Scientist: The target is a cyclic nucleotide-binding domain-containing protein from Barnesiella: MNNYQIGAADFERLLSISKRVKFDKGEIIIEAEKVSDEIFLVESGLTRAYFWDAKGNEITEDFGVCGDFFASMFSYFKGEPAFLQYEAVTRMTLYSIRQTELEALCNESLTISNLFRTICLEQLYCLERKCKIFGKDDALNRYISLIKVRPQIVKEVPLKYIASYLGITQQSLSRLRASIKNL

The starting design is a 65-residue minibinder: MTLKEKIKKAKKEVEDAIKKNAHTPEQEEKASKLRVLLGMAQHKDVPDENKKGILKAIKDTIASM

Folding the sequences together gives this model.
């Protein structure tokens, strides 16, 4: 079993191919229907990923916080226009890494290549977990999981986006929040 | 100490170090590095062995401040 371990020198190499960029609240980081060949690493702040359903409603797919990588998988790997839009929910500072530079670094460093592989496996796990949620878990369980695993999102994200993420109305979310207060 | 306890301790140490030291461009760069390293250490899907290396990188970065 290969032991993946990022150290200070590896992190400096990753940052050396990156640009530190800032986004104000409400700015678009990855615009839907446009190609984005960058991967982003969150230094501070919070982003949300969303798309529109057939009726034009925004569907929040996930959130990103400090330490998360995110990219358009359509664009990054296939060169296709992004499906998900990424918006800064708060003011953000990010590291932006171009696809070609990251691939070159991965070819030179097994440690960084293993980091990227772990990120990809995590995305596959998240996709499978979302399939389970839509087929099995109710909104209460999903909200409890959000509180336990990602408390920053519950603290900082407007309730409308949390409700969209859970697939319920904001009114229903308010009732869920009241019901777990006794936990 | 468990790994979770080490990460909680590292979080406090990072916050204290940033509050104390980050006033020059060089210190701000180290603060930026610490924020990302801490985020990665708290990442739900990073293997525990990789988190150990990240915690060492945090300690070394604080020591250089």
């Amino acid at each position: 079993m290969n032991n993946y371990q990022i150290g200070a020198a590896d992190f400096e190499r990753l940052l050396s191919i990156s640009k530190r960029v800032k986004f104000d609240k409400g700015e678009i980081i990855i615009e839907a229907e446009k190609v984005s060949d960058e991967i982003f690493l969150v230094e501070s702040g919070l982003t949300r990923a969303y798309f529109w359903d057939a009726k034009g409603n925004e569907i929040t797919e996930d959130f990103g916080v400090c330490g998360d990588f995110f990219a358009s998988m359509f664009s990054y790997f296939k060169g296709e226009p992004a499906f998900l839009q990424y918006e800064a929910v708060t003011r953000m500072t990010l590291y932006s890494i171009r696809q070609t530079e990251l691939e070159a670094l991965c070819n030179e460093s097994l440690t960084i290549s293993n980091l990227f592989r772990t990120i990809c496996l995590e995305q596959l796990y998240c996709l499978e977990r979302k399939c389970k949620i839509f087929g099995k878990d109710d909104a209460l369980n999903r909200y409890i999981s959000l509180i336990k695993v990602r408390p920053q999102i519950v603290k900082e994200v407007p309730l409308k986006y949390i409700a969209s993420y859970l697939g319920i109305t904001q009114q229903s979310l308010s009732r869920l929040r009241a019901s777990i207060k006794n936990l | 100490m468990t790994l979770k306890e080490k990460i909680k301790k590292a979080k406090k140490e990072v916050e204290d170090a940033i509050k104390k030291n980050a006033h020059t461009p060089e210190q701000e760069e180290k603060a930026s590095k610490l924020r990302v390293l801490l985020g990665m250490a708290q990442h739900k899907d990073v293997p525990d062995e990789n988190k150990k290396g990240i915690l060492k990188a945090i300690k070394d970065t604080i020591a250089s401040m």

What does the site look like?

Colleague: It spans the target's N-terminal segment, including Phe11 and Leu15, strand residues such as Leu41, Glu43 and Tyr95, and a helix bearing Glu122 and Arg129. Every structure and outcome here is computed, and none is measured. Each variant is compared with the template, the best design so far.

Scientist: The starting binder has no reliable docking position, so its contacts are unknown. What about G39R+K44T, in its second helix and the following loop?

Colleague: Predicted affinity falls. This variant doesn't dock convincingly either, so contacts offer no explanation.

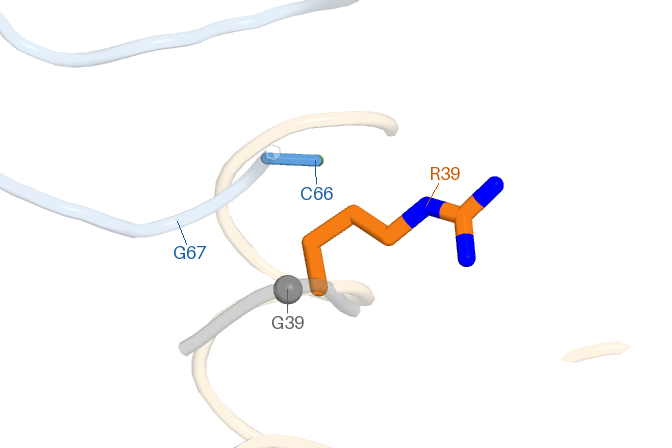
G39R near target Cys66 and Gly67, with the old side chain gray, the new one orange and target residues blue. Each close-up shows one of several predicted models, with close polar atoms joined by dashes; the text follows the consensus of the predictions, so the two can differ.

Scientist: And K33M, replacing a second-helix lysine that likewise has no established partners?

Colleague: That brings a large predicted gain and becomes the template. The binder now docks confidently, with Met33 against target Ala8, Phe11, Glu12 and Leu15. This mostly nonpolar patch probably accepts methionine more readily than a charge that is costly to bury.

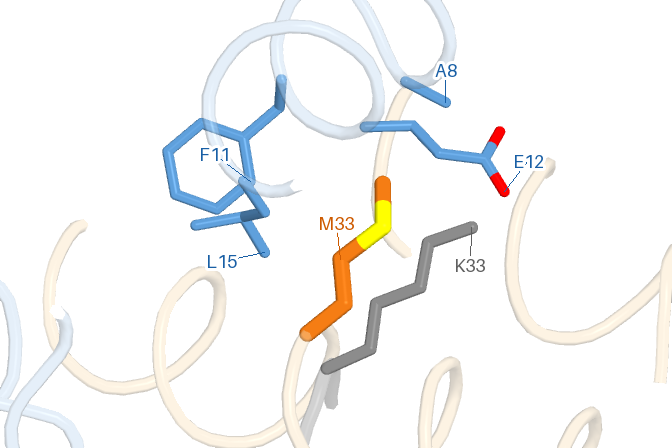
K33M with target Ala8, Phe11, Glu12 and Leu15.

Scientist: M33F+N50Q changes that methionine and third-helix Asn50, which hydrogen-bonds to the backbone of target Tyr4. How does it fare?

Colleague: Predicted affinity falls sharply. Phe33 keeps the same neighbors, and Gln50 adds target Ile6 and Leu115, but binder Lys30 loses its salt bridge to Glu12 and binder Val36 leaves Phe11. The rigid ring may fit poorly, though either substitution could be responsible.

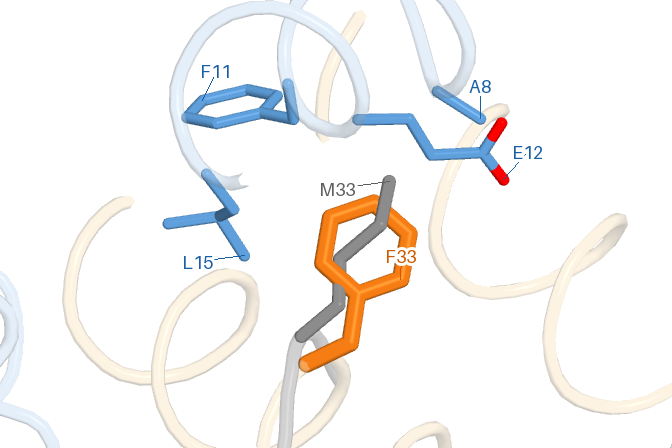
M33F with target Ala8, Phe11, Glu12 and Leu15.

Scientist: Binder Val36 rests on target Phe11, Leu41, Glu43 and Tyr95, while Gly53 grazes Ile6. What does V36I+G53S do?

Colleague: Predicted affinity rises, and both substitutions carry forward. Ile36 keeps those partners, Ser53 meets target Gln5 and hydrogen-bonds to the Ile6 backbone, and binder Ser32 reaches Tyr95. Fuller packing, the new bond or both could account for it.

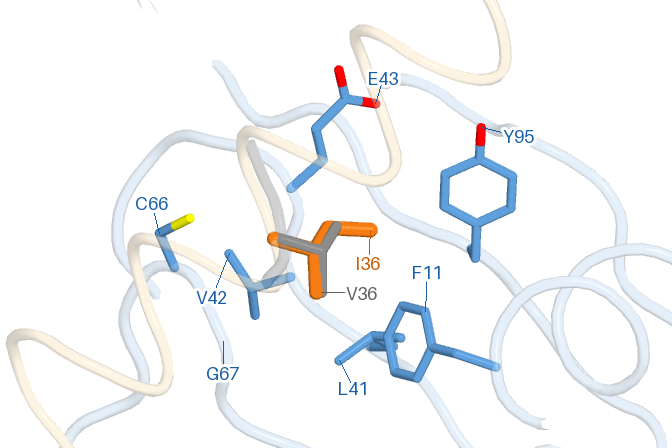
V36I with target Phe11, Leu41, Glu43 and Tyr95.

Scientist: In the binder's loop, His43 touches target Val65 and hydrogen-bonds to Gln152 and the Cys66 backbone. What happens with H43N?

Colleague: There is a predicted loss. Asn43 only brushes target Asp68, and binder Lys44 gives up its salt bridges to Asp68 and Glu122. The shorter side chain seems unable to maintain this loop's polar network.

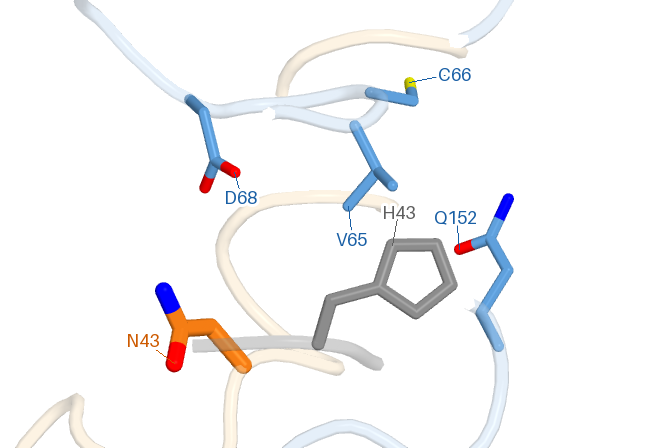
H43N with target Val65, Cys66, Asp68 and Gln152.

Scientist: What about E29L+H43N+K44P+V46A? In the template, Glu29 has no lasting partner, His43 has those same contacts, Lys44 pairs with target Asp68 and Glu122, and Val46 leans on Glu122.

Colleague: The set yields a predicted gain and becomes the template. Leu29 covers target Leu15 and Tyr95, Asn43 hydrogen-bonds to Glu122, Pro44 meets Val149, and Ala46 hardly touches Glu122. Binder Ile36, Asp45 and Pro47 also gain contacts with Leu15, Cys126 and Glu122, respectively. Added nonpolar coverage or a rearranged loop may help, but none can be singled out. A substitution that hurts alone can still belong to a favorable set.

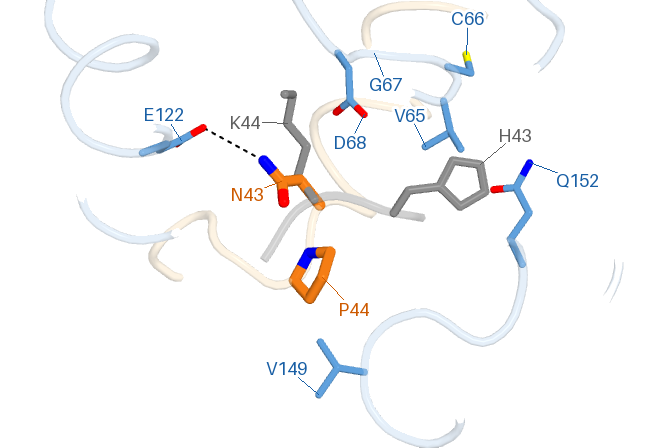
H43N+K44P with target Cys66, Asp68, Glu122, Val149 and Gln152.

Scientist: Binder Met40, in the second helix, lies against target Phe11 and Gly67. How does M40L compare?

Colleague: Predicted affinity falls. Leucine touches the same pair, so the partners don't explain it. Perhaps unbranched methionine follows this surface more closely.

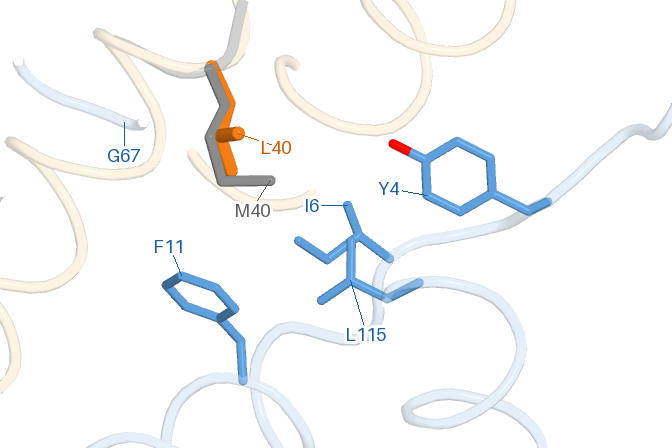
M40L with target Phe11, Gly67 and their neighbors.

Scientist: And L37Y, where the binder's leucine contacts target Phe11?

Colleague: Predicted affinity is essentially unchanged, so the template stays. Tyr37 keeps Phe11 and adds Ile6. There appears to be room for a ring, but little reward for it.

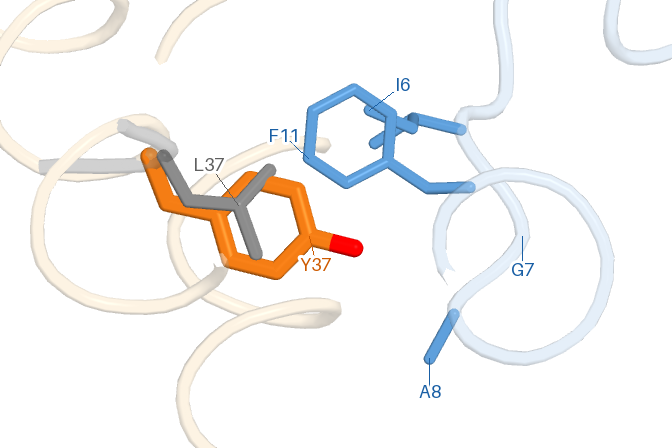
L37Y with target Ile6, Gly7, Ala8 and Phe11.

Scientist: I36L+L37Y combines that substitution with a change to Ile36, which sits among target Phe11, Leu15, Leu41, Glu43 and Tyr95. What follows?

Colleague: A large predicted loss. Leu36 keeps those neighbors and Tyr37 touches Phe11, but the binder shifts. Its Ser32 and Arg35 lose their polar links to target Glu43, and Leu29 leaves Tyr95. Since L37Y alone is neutral, suspicion falls on leucine's different branching at 36, at least beside Tyr37.

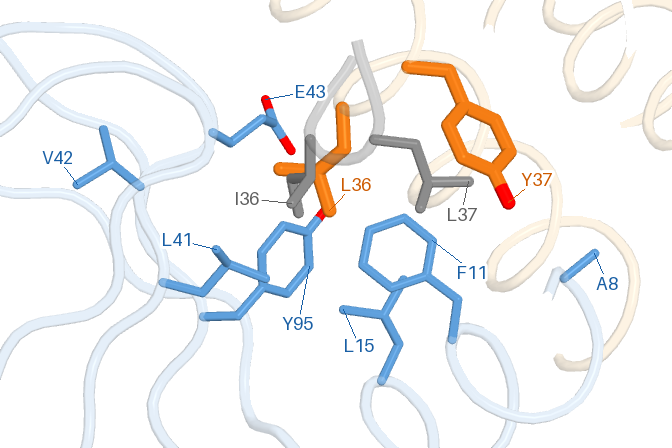
I36L+L37Y with target Phe11, Leu15, Leu41, Glu43 and Tyr95.

Scientist: Binder Arg35 forms a salt bridge with target Glu43, close to the target's positive Arg20. Does R35K matter?

Colleague: Predicted affinity holds about level, and Arg35 stays. Lysine keeps both the bridge and the nearby like charge, suggesting either cation serves.

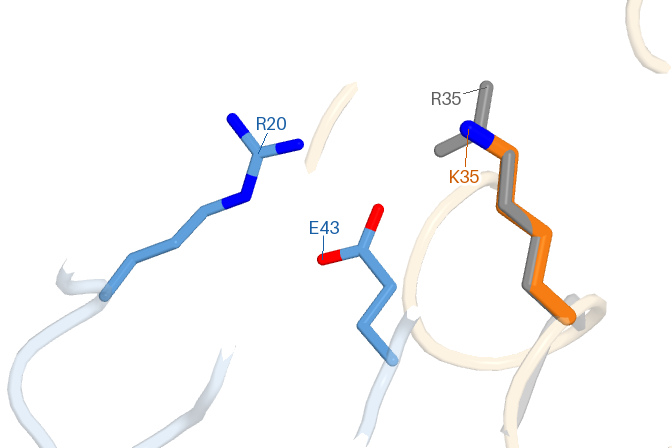
R35K with target Arg20 and Glu43.

Scientist: Binder Lys30 now only skims target Glu12, and Leu37 rests on Phe11. What comes of K30F+L37I?

Colleague: Predicted affinity falls steeply, and the docking becomes uncertain. Removing a positive charge near Glu12 or altering the branching beside Phe11 might contribute, but no dependable contacts remain to show which.

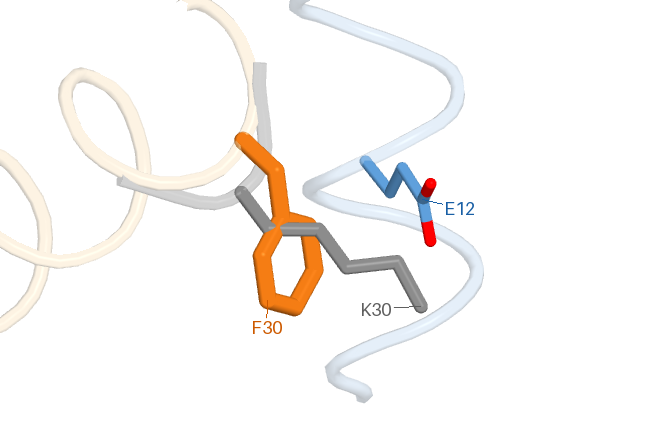
K30F near target Glu12, with the variant laid onto the template's pose.

Scientist: Consider R35K+I36F+P44K+E49P. Binder Arg35 pairs with target Glu43, Ile36 sits by Phe11 and Leu41, Pro44 touches Val149, and Glu49 grazes Met1.

Colleague: The predicted loss is large. Lys35 keeps its bridge, Lys44 pairs with target Asp68, and Pro49 has no stable partner. Phe36 trades target Leu15, Glu43 and Tyr95 for Val42, Gly67 and Phe69. The ring may be too bulky for isoleucine's place, though proline could also disturb the third helix.

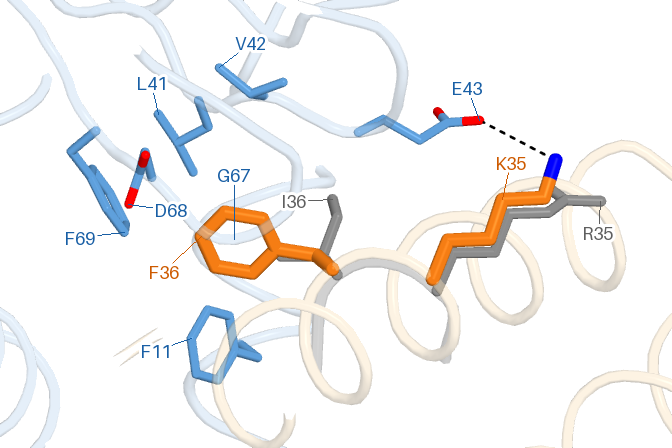
R35K+I36F with target Phe11, Leu41, Glu43, Gly67 and Phe69.

Scientist: Binder Ser32 hydrogen-bonds to both Glu43 and Tyr95 on the target. What about S32K?

Colleague: Predicted affinity falls. Lys32 touches Glu43 without those bonds and brings its charge near target Arg20, while binder Leu29 loses Leu15 and Tyr95. A small hydroxyl probably suits this spot better than a long cation.

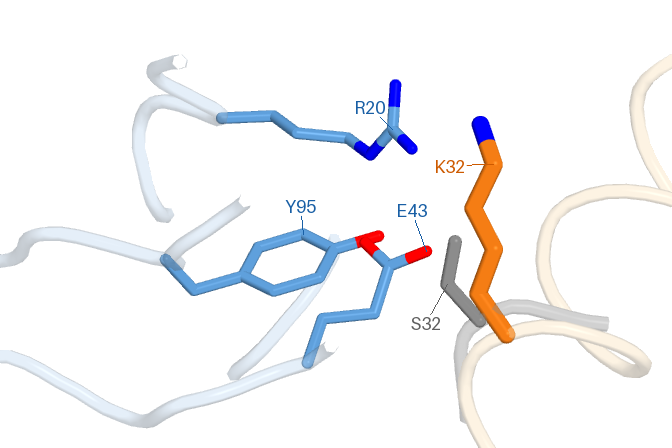
S32K with target Arg20, Glu43 and Tyr95.

Scientist: L29K+A57I alters the leucine on target Leu15 and Tyr95, and a third-helix alanine on Ala8. What is the result?

Colleague: Little changes in predicted affinity, so the template stands. Lys29 finds no regular partner, while Ile57 spreads over target Ile6, Gly7 and Ala8, and binder Ser53 loses its backbone bond. The effects may cancel, or each may be small.

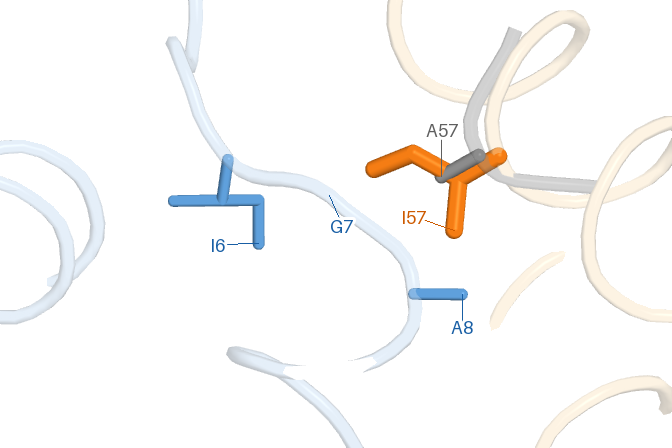
A57I with target Ile6, Gly7 and Ala8.

Scientist: And K30F+R35G+P44L+D60R? Binder Lys30 and Asp60 lightly touch target Glu12 and Ala8, respectively, Arg35 bridges to Glu43, and Pro44 meets Val149.

Colleague: Predicted affinity falls a long way, leaving no trustworthy binding position. Glycine cannot make the bridge and may loosen the helix. K30F appears in both variants that lose the template's docking, which makes it suspect, though it never appears alone.

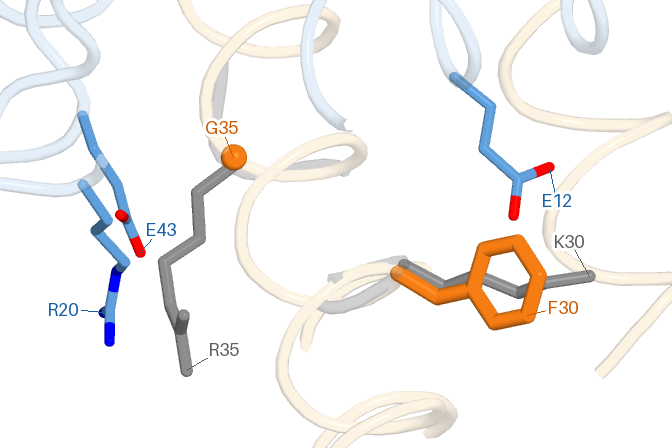
K30F+R35G near target Glu12, Arg20 and Glu43, with the variant laid onto the template's pose.

Scientist: What does P44G do by itself to that proline on target Val149?

Colleague: It makes no clear difference to predicted affinity, and Pro44 stays. Gly44 just brushes target Glu122. Binder Asp45 and Pro47 lose Cys126 and Glu122, while Asn43 picks up Val65, Cys66 and Gln152. The loop seems to have comparable alternative arrangements.

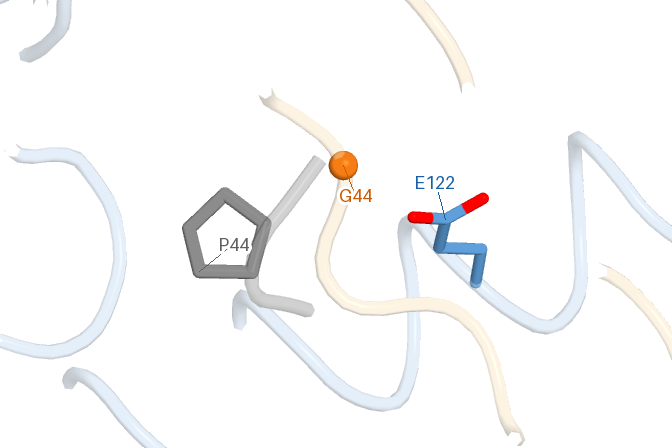
P44G near target Glu122, with the template laid onto the new pose.

Scientist: Take D45P+E49L+N50Q+A57V. Binder Asp45 touches target Tyr125 and Cys126 and pairs with Arg129. Glu49 skims Met1, Asn50 contacts Tyr4 and hydrogen-bonds to Glu122, and Ala57 meets Ala8.

Colleague: That gives a predicted loss. Pro45 retains only Tyr125. Leu49 reaches target Tyr4, Gln50 touches Tyr4 and Ile6, and Val57 covers Ile6 and Ala8. The added packing may not repay the missing salt bridge and hydrogen bond.

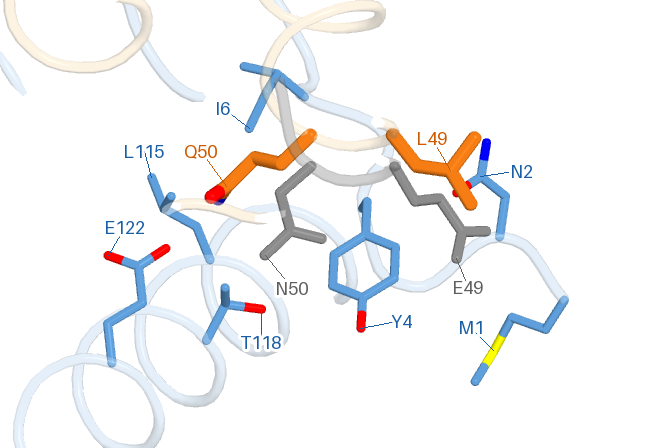
E49L+N50Q with target Met1, Tyr4, Ile6 and Glu122.

Scientist: Which design comes out best overall?

Colleague: The one carrying E29L+K33M+V36I+H43N+K44P+V46A+G53S, with a confident interface and a large predicted gain over the start: MTLKEKIKKAKKEVEDAIKKNAHTPEQELKASMLRILLGMAQNPDAPDENKKSILKAIKDTIASM

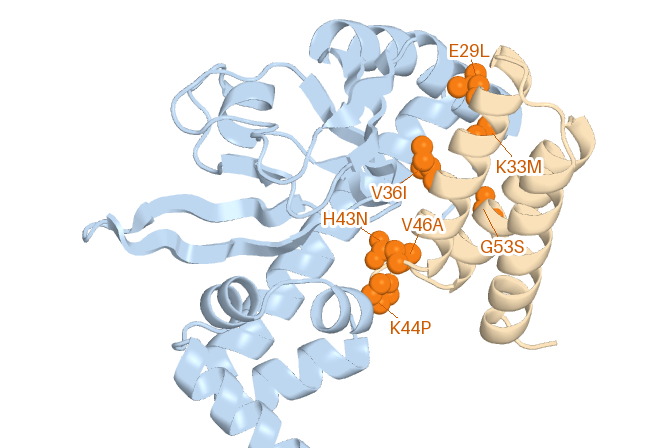
The final complex, with the target pale blue, the binder pale orange and side chains that differ from the start as orange spheres.

Scientist: So what does this target want from a binder?

Colleague: The predictions favor a helix laying nonpolar side chains over target Phe11, Leu15 and Leu41. Binder Met33 has the clearest support, joined by Ile36 and Met40, while position 37 accepts leucine or tyrosine. Beside that patch, they favor small, polar Ser32 and a positive residue at 35 facing target Glu43.

The binder's Asp45 paired with target Arg129, Asn50 with Glu122 and Ser53 with the Ile6 backbone look worth keeping, on evidence from combined substitutions only. Loop position 44 tolerates proline or glycine.

The predictions argue against lysine at 32 or 33, leucine at 40, and H43N on its own. Less certainly, they disfavor phenylalanine at 30, 33 or 36 and leucine at 36. Around target Phe11, side-chain shape appears to matter more than added bulk.